# Designing a nanobody against a Streptomyces DUF4253 protein

The target is a DUF4253 domain-containing protein from Streptomyces sp. WMMB 322. Its site is largely helical, with adjoining strands and loops, and mixes hydrophobic and charged side chains.

Target sequence: MERMPCEKTPGAVRNALERRPDWLMGFTRVFMCAAGEFDQKAMDEAVERWYPAACACATPGYMDELEETVRRINAGETDGMVFWDADGNGYDWDNNLVARREAGR

Starting nanobody sequence: QVQLQESGGGLVQAGGSLRLSCVASGRTISTDLIVWFRQAPGKERKFVAAIIPISTTYAESVKGRFTISRDNAKNTVHLQMNSLKPEDTAVYYCHSYDGYYNEHYWGKGTQVTVSS

Computed backbone of the complex, before any changes:
């Protein structure tokens, strides 16, 4: 089972963020501030904070897909979306049951 | 299997504050799109706020009053609601989108009631 596309290390986070310079700047500012204070806990927290963004950057097209999904939902363009509840029932935006999954499989 | 559970709703006077939480189980939501929606009785479901790993989006009606945030260590997303108004009265739903598997999930919602 594949967990994440990126290692949880400062170097891997930095490398993954290179394609989004604004996010790289954000990580670098926080991490280097912590490093300049010799604060290992704050350095670890910076890695934890930016790790989800690094994973998203390491997955081709992932962040673009999320940004487009935000745009569609905010605009009410929800055709074809199926929303799953904890019981395995799938609903459309208007709360009509449109799909089911077998529980526990 | 995947469960989103909202909490933190309740009754509050206008001008008050509430903090909603959405706790996920069955999967890690750290890289998901998370959206808060709300629905008042007899009305359409409305977008409130969204968060992706490092950015946020707000409906105009809540900008400056509501703040969405993510606590990855607790697999939780929060909605801090300040300066509440009677028109904010609704059931608030947490929604997550897994862009990796292209799946949407939602919870059962939490009631927020703002009295005059």

All structures here are computed, and each binding outcome is a prediction drawn from them, not a measurement. Residues are numbered sequentially along each chain, without an antibody numbering scheme. Every mutant is made from, and compared with, the baseline, meaning the best design so far. Changes are always in the binder, whose variable loops are CDR1, CDR2 and CDR3.

## I54L

Q: What does I54L, a swap between isomers in CDR2, do?

A: Predicted affinity increases, and this mutant becomes the baseline. Isoleucine rests against target W23, whereas leucine also reaches target W50 and A53. Branching farther from the backbone probably fits this hydrophobic patch better.

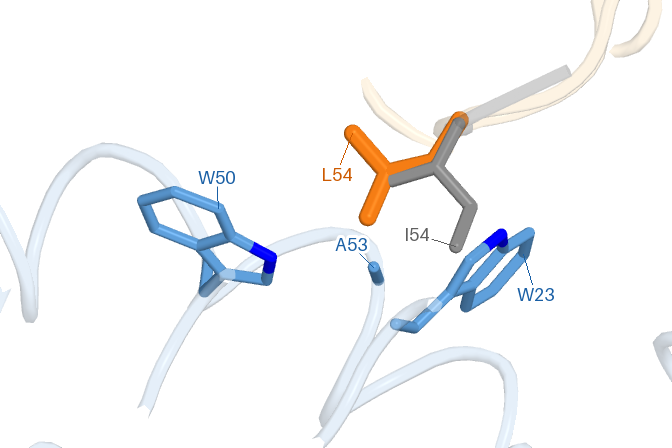
I54L, with the old side chain in gray, the new one in orange, and target W23, W50 and A53 in blue. These views use one predicted model apiece and draw its polar contacts as dashes; some don't hold up in repeat predictions, and the text doesn't count them.

## Y97Q

Q: How does Y97Q, which trades a CDR3 ring for an amide, fare?

A: It is predicted to be deleterious, so Y97 stays. Tyrosine lies against target E65, L66 and T69 and hydrogen-bonds to E65. Glutamine loses E65 and bonds to T69 instead, which apparently does not make up for the broad aromatic surface.

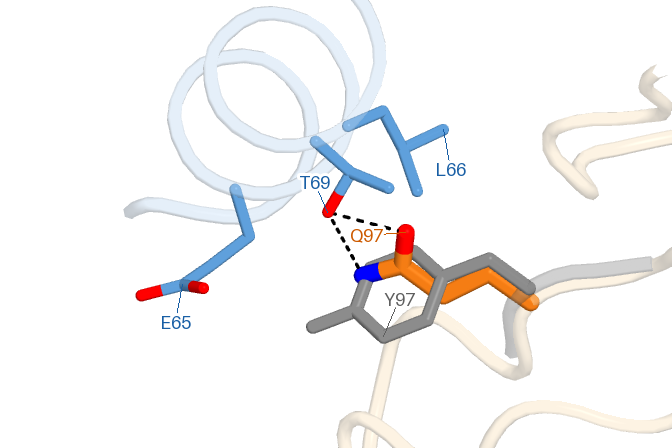
Y97Q beside target E65, L66 and T69.

## G99D

Q: What follows when G99D puts an acid into CDR3?

A: Predicted affinity decreases sharply, and the change is dropped. Glycine only grazes target Y62 and L66, and the mutant has no reliable pose to interpret. The loop may need glycine's small size or backbone freedom.

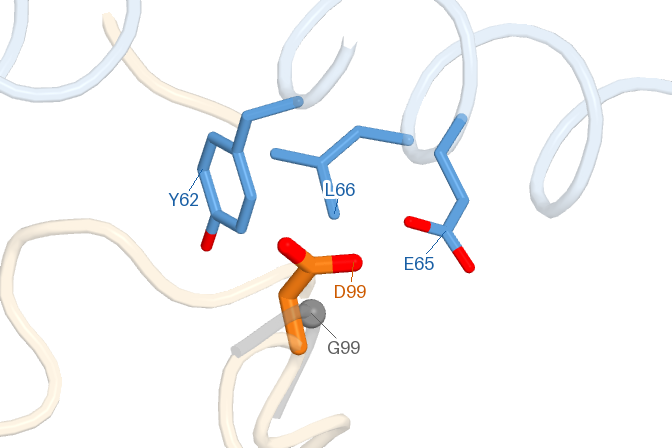
G99D near target Y62, E65 and L66.

## G99K and Y100I

Q: What is the effect of pairing G99K with Y100I in CDR3?

A: The pair is predicted to be highly damaging, and the baseline stands. Both new side chains touch target Y62, but position 100 loses target T59. Binder Y97 also loses its hydrogen bond and packing with target E65, and binder T31 its packing with target Y62. The disturbance seems to spread, though neither change can be blamed alone.

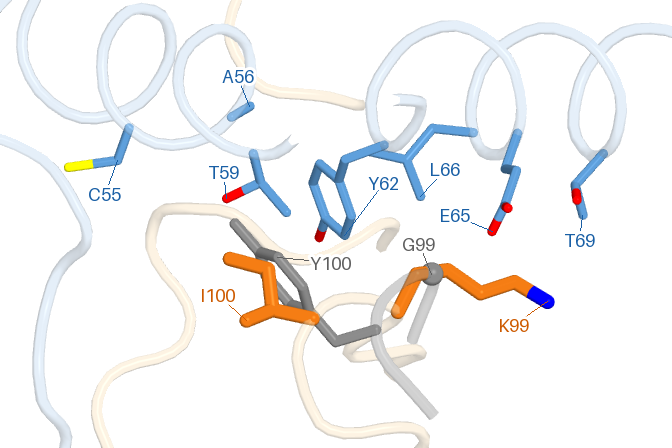
G99K and Y100I among target residues including T59, Y62 and E65.

## P53L and G99T

Q: How do P53L in CDR2 and G99T in CDR3 perform together?

A: Predicted affinity decreases greatly, so neither is kept. The baseline's proline sits against target A53 and M63, while the mutant cannot be placed with confidence. Both changes remove residues with unusual backbone preferences, so either loop might be distorted.

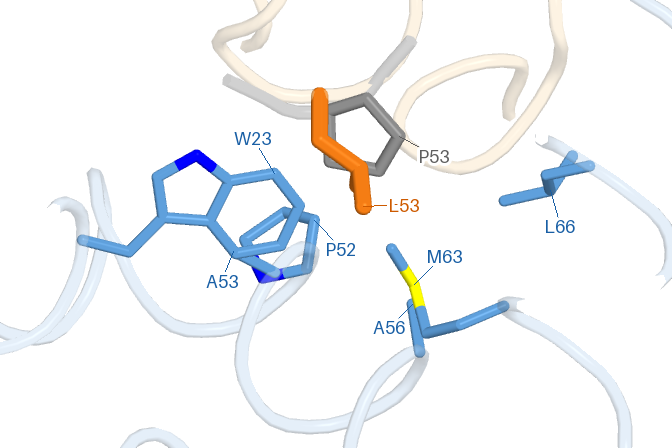
P53L with nearby target residues including W23, A53 and M63.

## E103Y

Q: What happens when E103Y replaces a CDR3 acid with an aromatic residue?

A: The change is predicted to be damaging and is set aside. Glutamate forms a salt bridge with target R101, which tyrosine exchanges for packing against target D85 and A86. Binder T31, Y97 and H104 also lose some packing, so the cost may go beyond the charge pair.

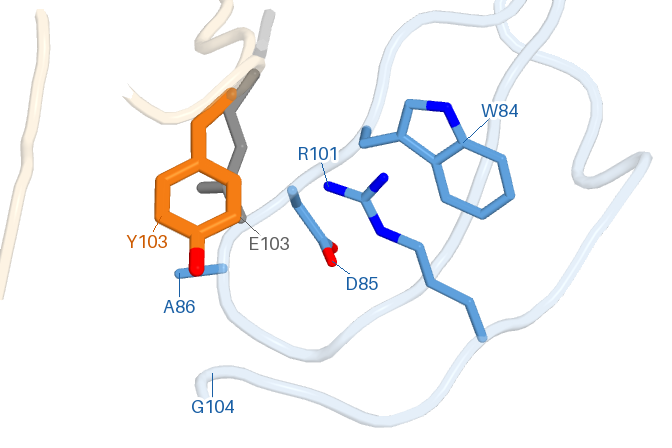
E103Y near target D85, A86 and R101, with the old binder laid onto the new pose.

## D32F and L54W

Q: What comes of adding aromatic rings through D32F in CDR1 and L54W in CDR2?

A: This mutant is predicted to be strongly deleterious and is discarded. Position 32 only brushes target Y62 and L66, before and after. Tryptophan keeps target W23 but leaves W50 and A53 for target R20, M63, L66 and E67, hydrogen-bonding to the last. Binder I52 and P53 lose packing there, suggesting that the ring displaces its neighbors, although D32F may contribute.

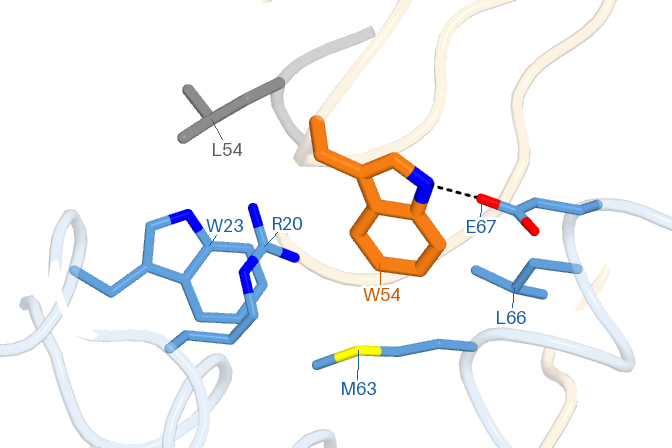
L54W near target R20, W23, M63, L66 and E67, with the old binder laid onto the new pose.

## S55I

Q: How does the design respond to S55I, a more hydrophobic residue in CDR2?

A: The change is predicted to be neutral, and the baseline keeps serine. Serine scarcely reaches target W23, while isoleucine settles against it and target E67. Added contact does not necessarily raise predicted affinity.

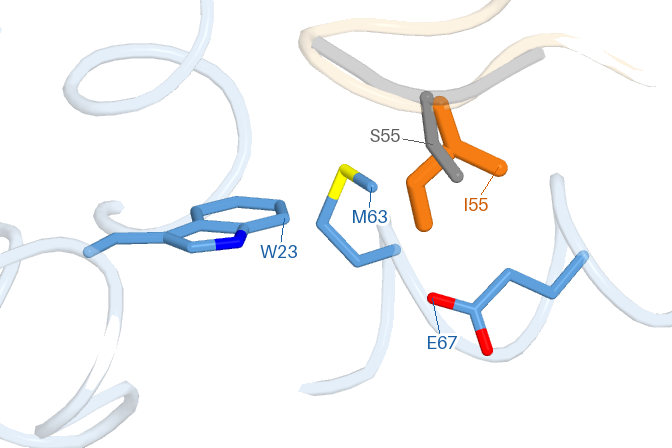
S55I beside target W23, M63 and E67.

## L54A

Q: What does trimming a CDR2 side chain with L54A do?

A: Predicted affinity decreases, so leucine remains. Alanine still touches target W23 but not target W50 or A53. Isoleucine misses the same residues, supporting the inference that reaching them gives leucine its advantage.

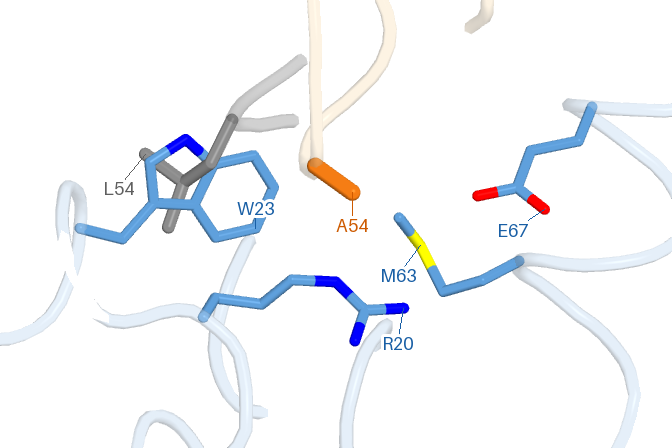
L54A near target R20, W23, M63 and E67, with the old binder laid onto the new pose.

## L54P and Y105K

Q: How does L54P in CDR2 fare alongside Y105K in CDR3?

A: Together they are predicted to be severely damaging, and both are dropped. In the baseline, L54 meets the patch around target W23, and Y105 leans on target W84. The mutant has no dependable pose, so lost packing and backbone strain from proline are only possible explanations.

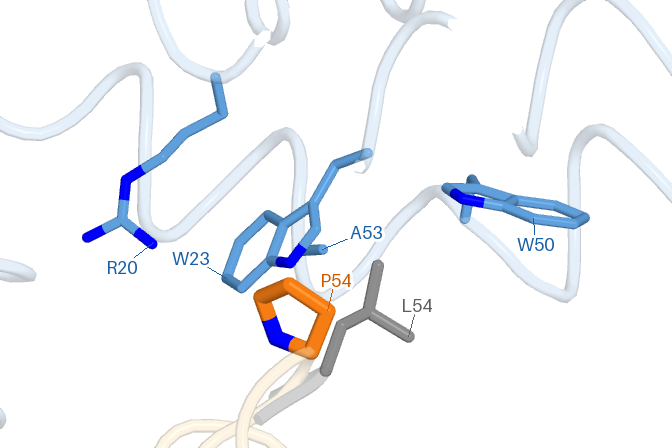
L54P near target R20, W23, W50 and A53, with the mutant laid onto the earlier design's pose.

## L54W and H104W

Q: What results from placing tryptophans in CDR2 and CDR3 with L54W and H104W?

A: Predicted affinity decreases steeply, leaving the baseline unchanged. Binder W104 keeps the backbone hydrogen bond with target W84 and adds packing against target T69 and I73. Binder W54 again abandons target W50 and A53, while binder I52 loses target M63 and E67. The repeated pattern casts suspicion on L54W, but neither change is tested alone.

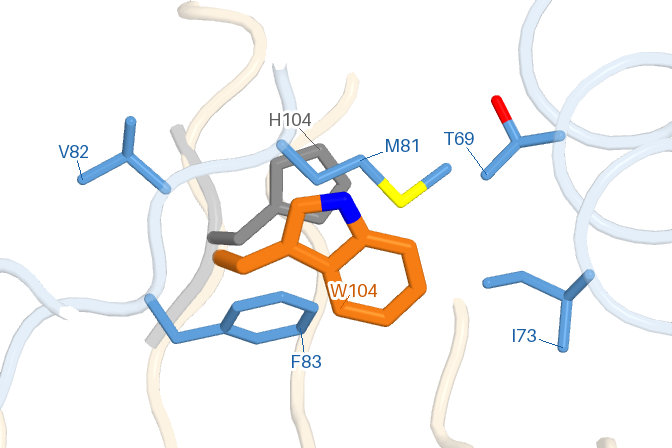
H104W among target T69, I73, M81, V82 and F83.

## P53G

Q: What happens when P53G exchanges a rigid CDR2 residue for a flexible one?

A: It is predicted to be highly deleterious, and proline stays. The change removes the ring that contacts target A53 and M63, and no trustworthy pose emerges. Proline plausibly both supplies packing and holds the loop in shape.

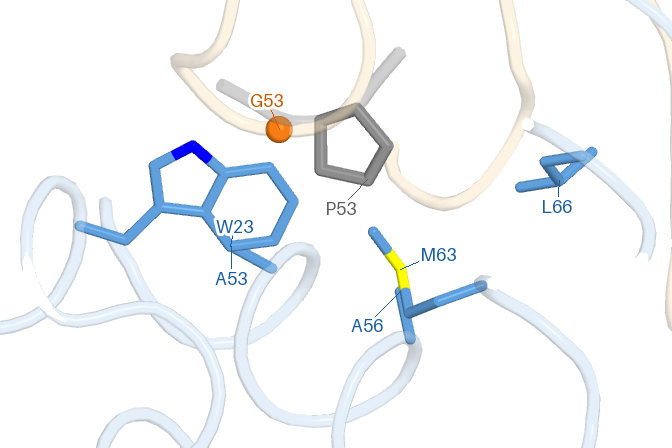
P53G with target residues including A53, A56 and M63.

## L33I

Q: How does L33I, an isomer swap in CDR1, turn out?

A: Predicted affinity decreases sharply, so L33 is retained. Leucine lies against target T69 and V70, but the mutant's placement is uncertain, so contacts cannot explain the drop. Branching next to the backbone may fit poorly here, despite similar hydrophobicity.

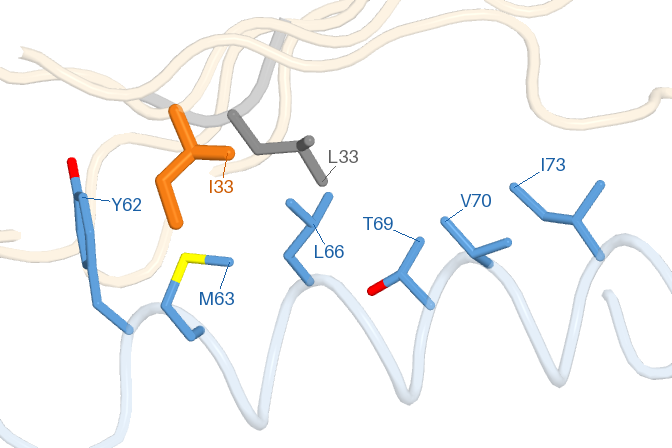
L33I facing target residues including L66, T69 and V70.

## H95W and D98Y

Q: What do H95W and D98Y, both in CDR3, do together?

A: The pair is predicted to be advantageous and joins I54L in the baseline. Tryptophan keeps histidine's contact with target F83 and adds target W93. Tyrosine meets target Y62, whereas aspartate has no steady partner.

The pose shifts, bringing binder F47 against target I73 and breaking the salt bridge from binder E103 to target R101. Better hydrophobic packing may outweigh that loss, but the credit cannot be divided between the changes.

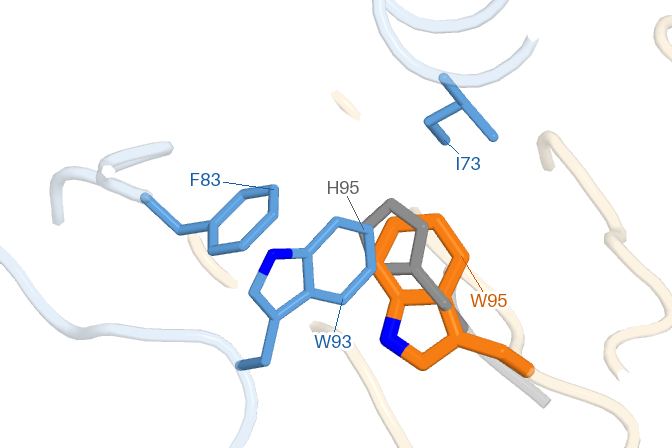
H95W beside target I73, F83 and W93.

## T31E

Q: What is the effect of T31E, which brings a negative charge to CDR1?

A: It is predicted to be beneficial and is carried into the baseline. Glutamate preserves the backbone hydrogen bond to target Y62, and trades threonine's packing against target P52 and Y62 for contact with target C55 and a salt bridge to target R3. Binder Y100 also engages target M1 and R3, although binder W95 loses target W93. Securing the target's N-terminal segment probably explains the gain.

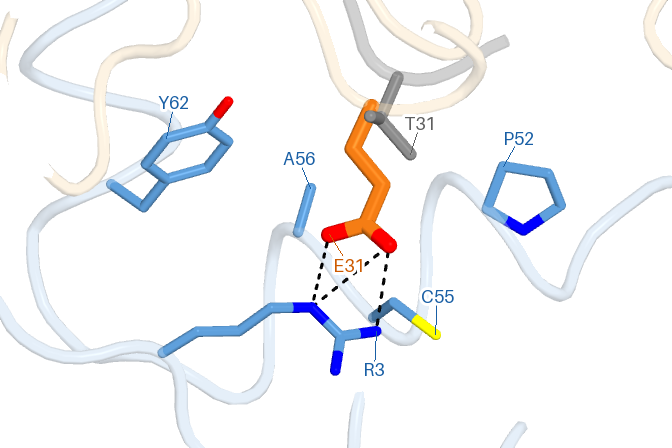
T31E with target R3, P52, C55, A56 and Y62.

## I52L

Q: Does moving a side-chain branch with I52L in CDR2 matter?

A: The change is predicted to be tolerated, with no clear gain, so I52 stays. Both isomers contact target M63 and L66, and leucine swaps target E67 for V70. These appear to be comparable ways of covering the helix.

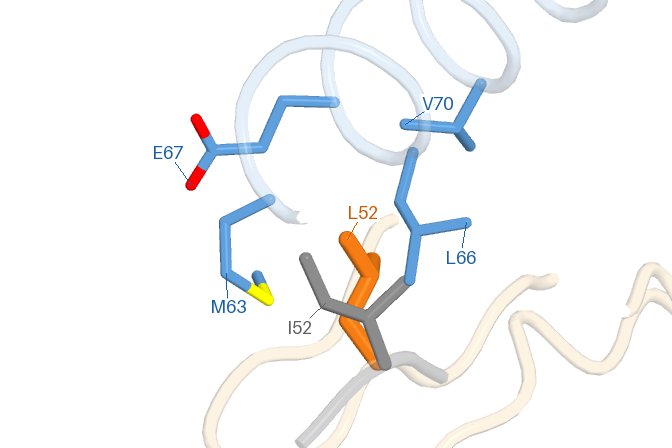
I52L against target M63, L66, E67 and V70.

## A50W and P53F

Q: How does enlarging CDR2 side chains with A50W and P53F work out?

A: Predicted affinity decreases, and neither change is adopted. The new tryptophan keeps target V70 and hydrogen-bonds to target N74. Phenylalanine leaves target M63 and spreads over target W23, P52, A53 and A56. Meanwhile binder S30 loses target P52, and binder E31 loses target C55 and its bond to target Y62. The added bulk may come at CDR1's expense.

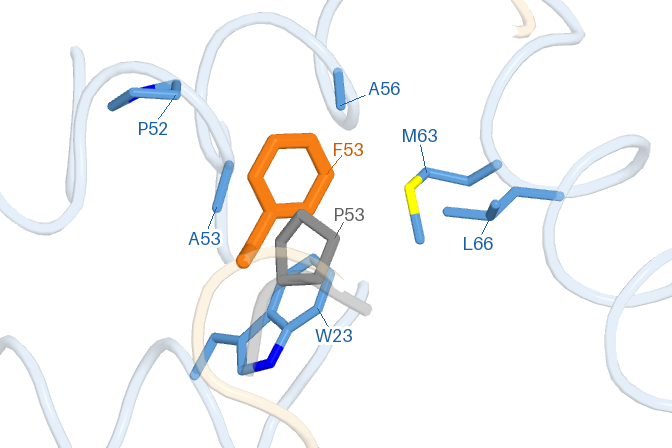
P53F among target residues including W23, P52, A53 and A56.

## Y97F

Q: What does removing a CDR3 hydroxyl through Y97F do?

A: It is predicted to be neutral, and the baseline keeps tyrosine. Phenylalanine loses the hydrogen bond to target E65 but still covers target L66, T69 and F83. Taken with Y97Q, this suggests that the ring matters more than the hydroxyl.

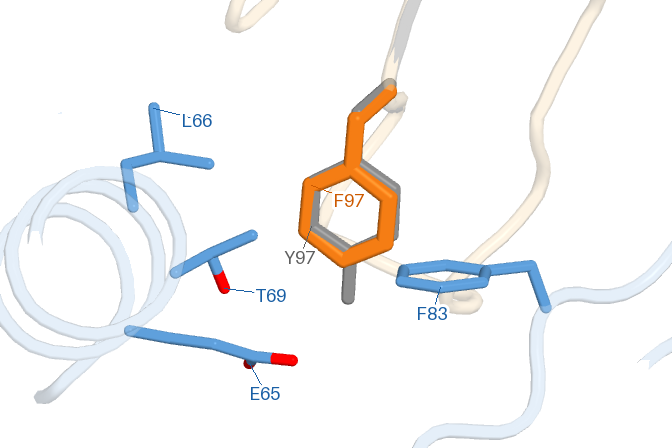
Y97F beside target E65, L66, T69 and F83.

## L33Y and G99V

Q: What follows from combining L33Y in CDR1 with G99V in CDR3?

A: The combination is predicted to be very damaging and is not kept. In the baseline, L33 contacts target T69 and V70, while G99 skims target M1, Y62 and L66. The mutant yields no reliable pose. Crowding is plausible at either position, since each is also sensitive when changed alone.

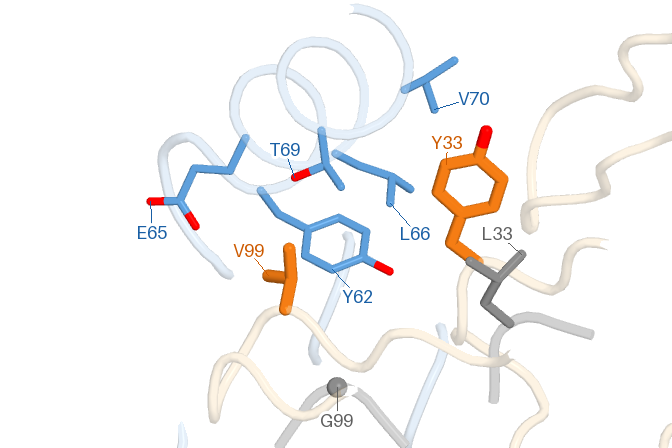
L33Y and G99V near target Y62, E65, L66, T69 and V70.

## The design with T31E, I54L, H95W and D98Y

The best design overall carries these four changes, and its predicted affinity is far higher than that of the starting nanobody. Its interface is modelled with confidence, although binder Y98 is no longer among the steady contacts.

Final sequence: QVQLQESGGGLVQAGGSLRLSCVASGRTISEDLIVWFRQAPGKERKFVAAIIPLSTTYAESVKGRFTISRDNAKNTVHLQMNSLKPEDTAVYYCWSYYGYYNEHYWGKGTQVTVSS

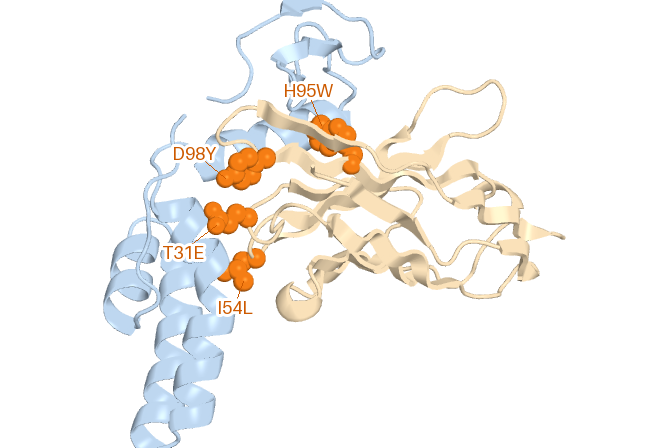
The whole final complex, with the target in pale blue, the binder in pale orange and the changed side chains as orange spheres.

## What this target wants from a binder

The predictions favor closely fitted hydrophobic side chains along the target's helices. These are leucine at binder position 33 for target T69 and V70, isoleucine or leucine at 52 and proline at 53 around target M63, and leucine at 54 for target W23, W50 and A53. Binder position 97 suits an aromatic ring, with or without a hydroxyl.

They also favor glutamate at binder position 31, opposite target R3, and binder W95 and Y98 as a pair. In the model, binder N102 and H104 make backbone hydrogen bonds with target W84, while the binder's framework residues F37, R45 and F47 cover the area around target I73 and W93.

The predictions argue against replacing binder G99, P53 or L33, shrinking L54, or putting tyrosine at 103. Mutants containing tryptophan or proline at 54 also fare poorly, though always alongside another change. Extra bulk appears unhelpful when its new contacts cost neighboring residues their own.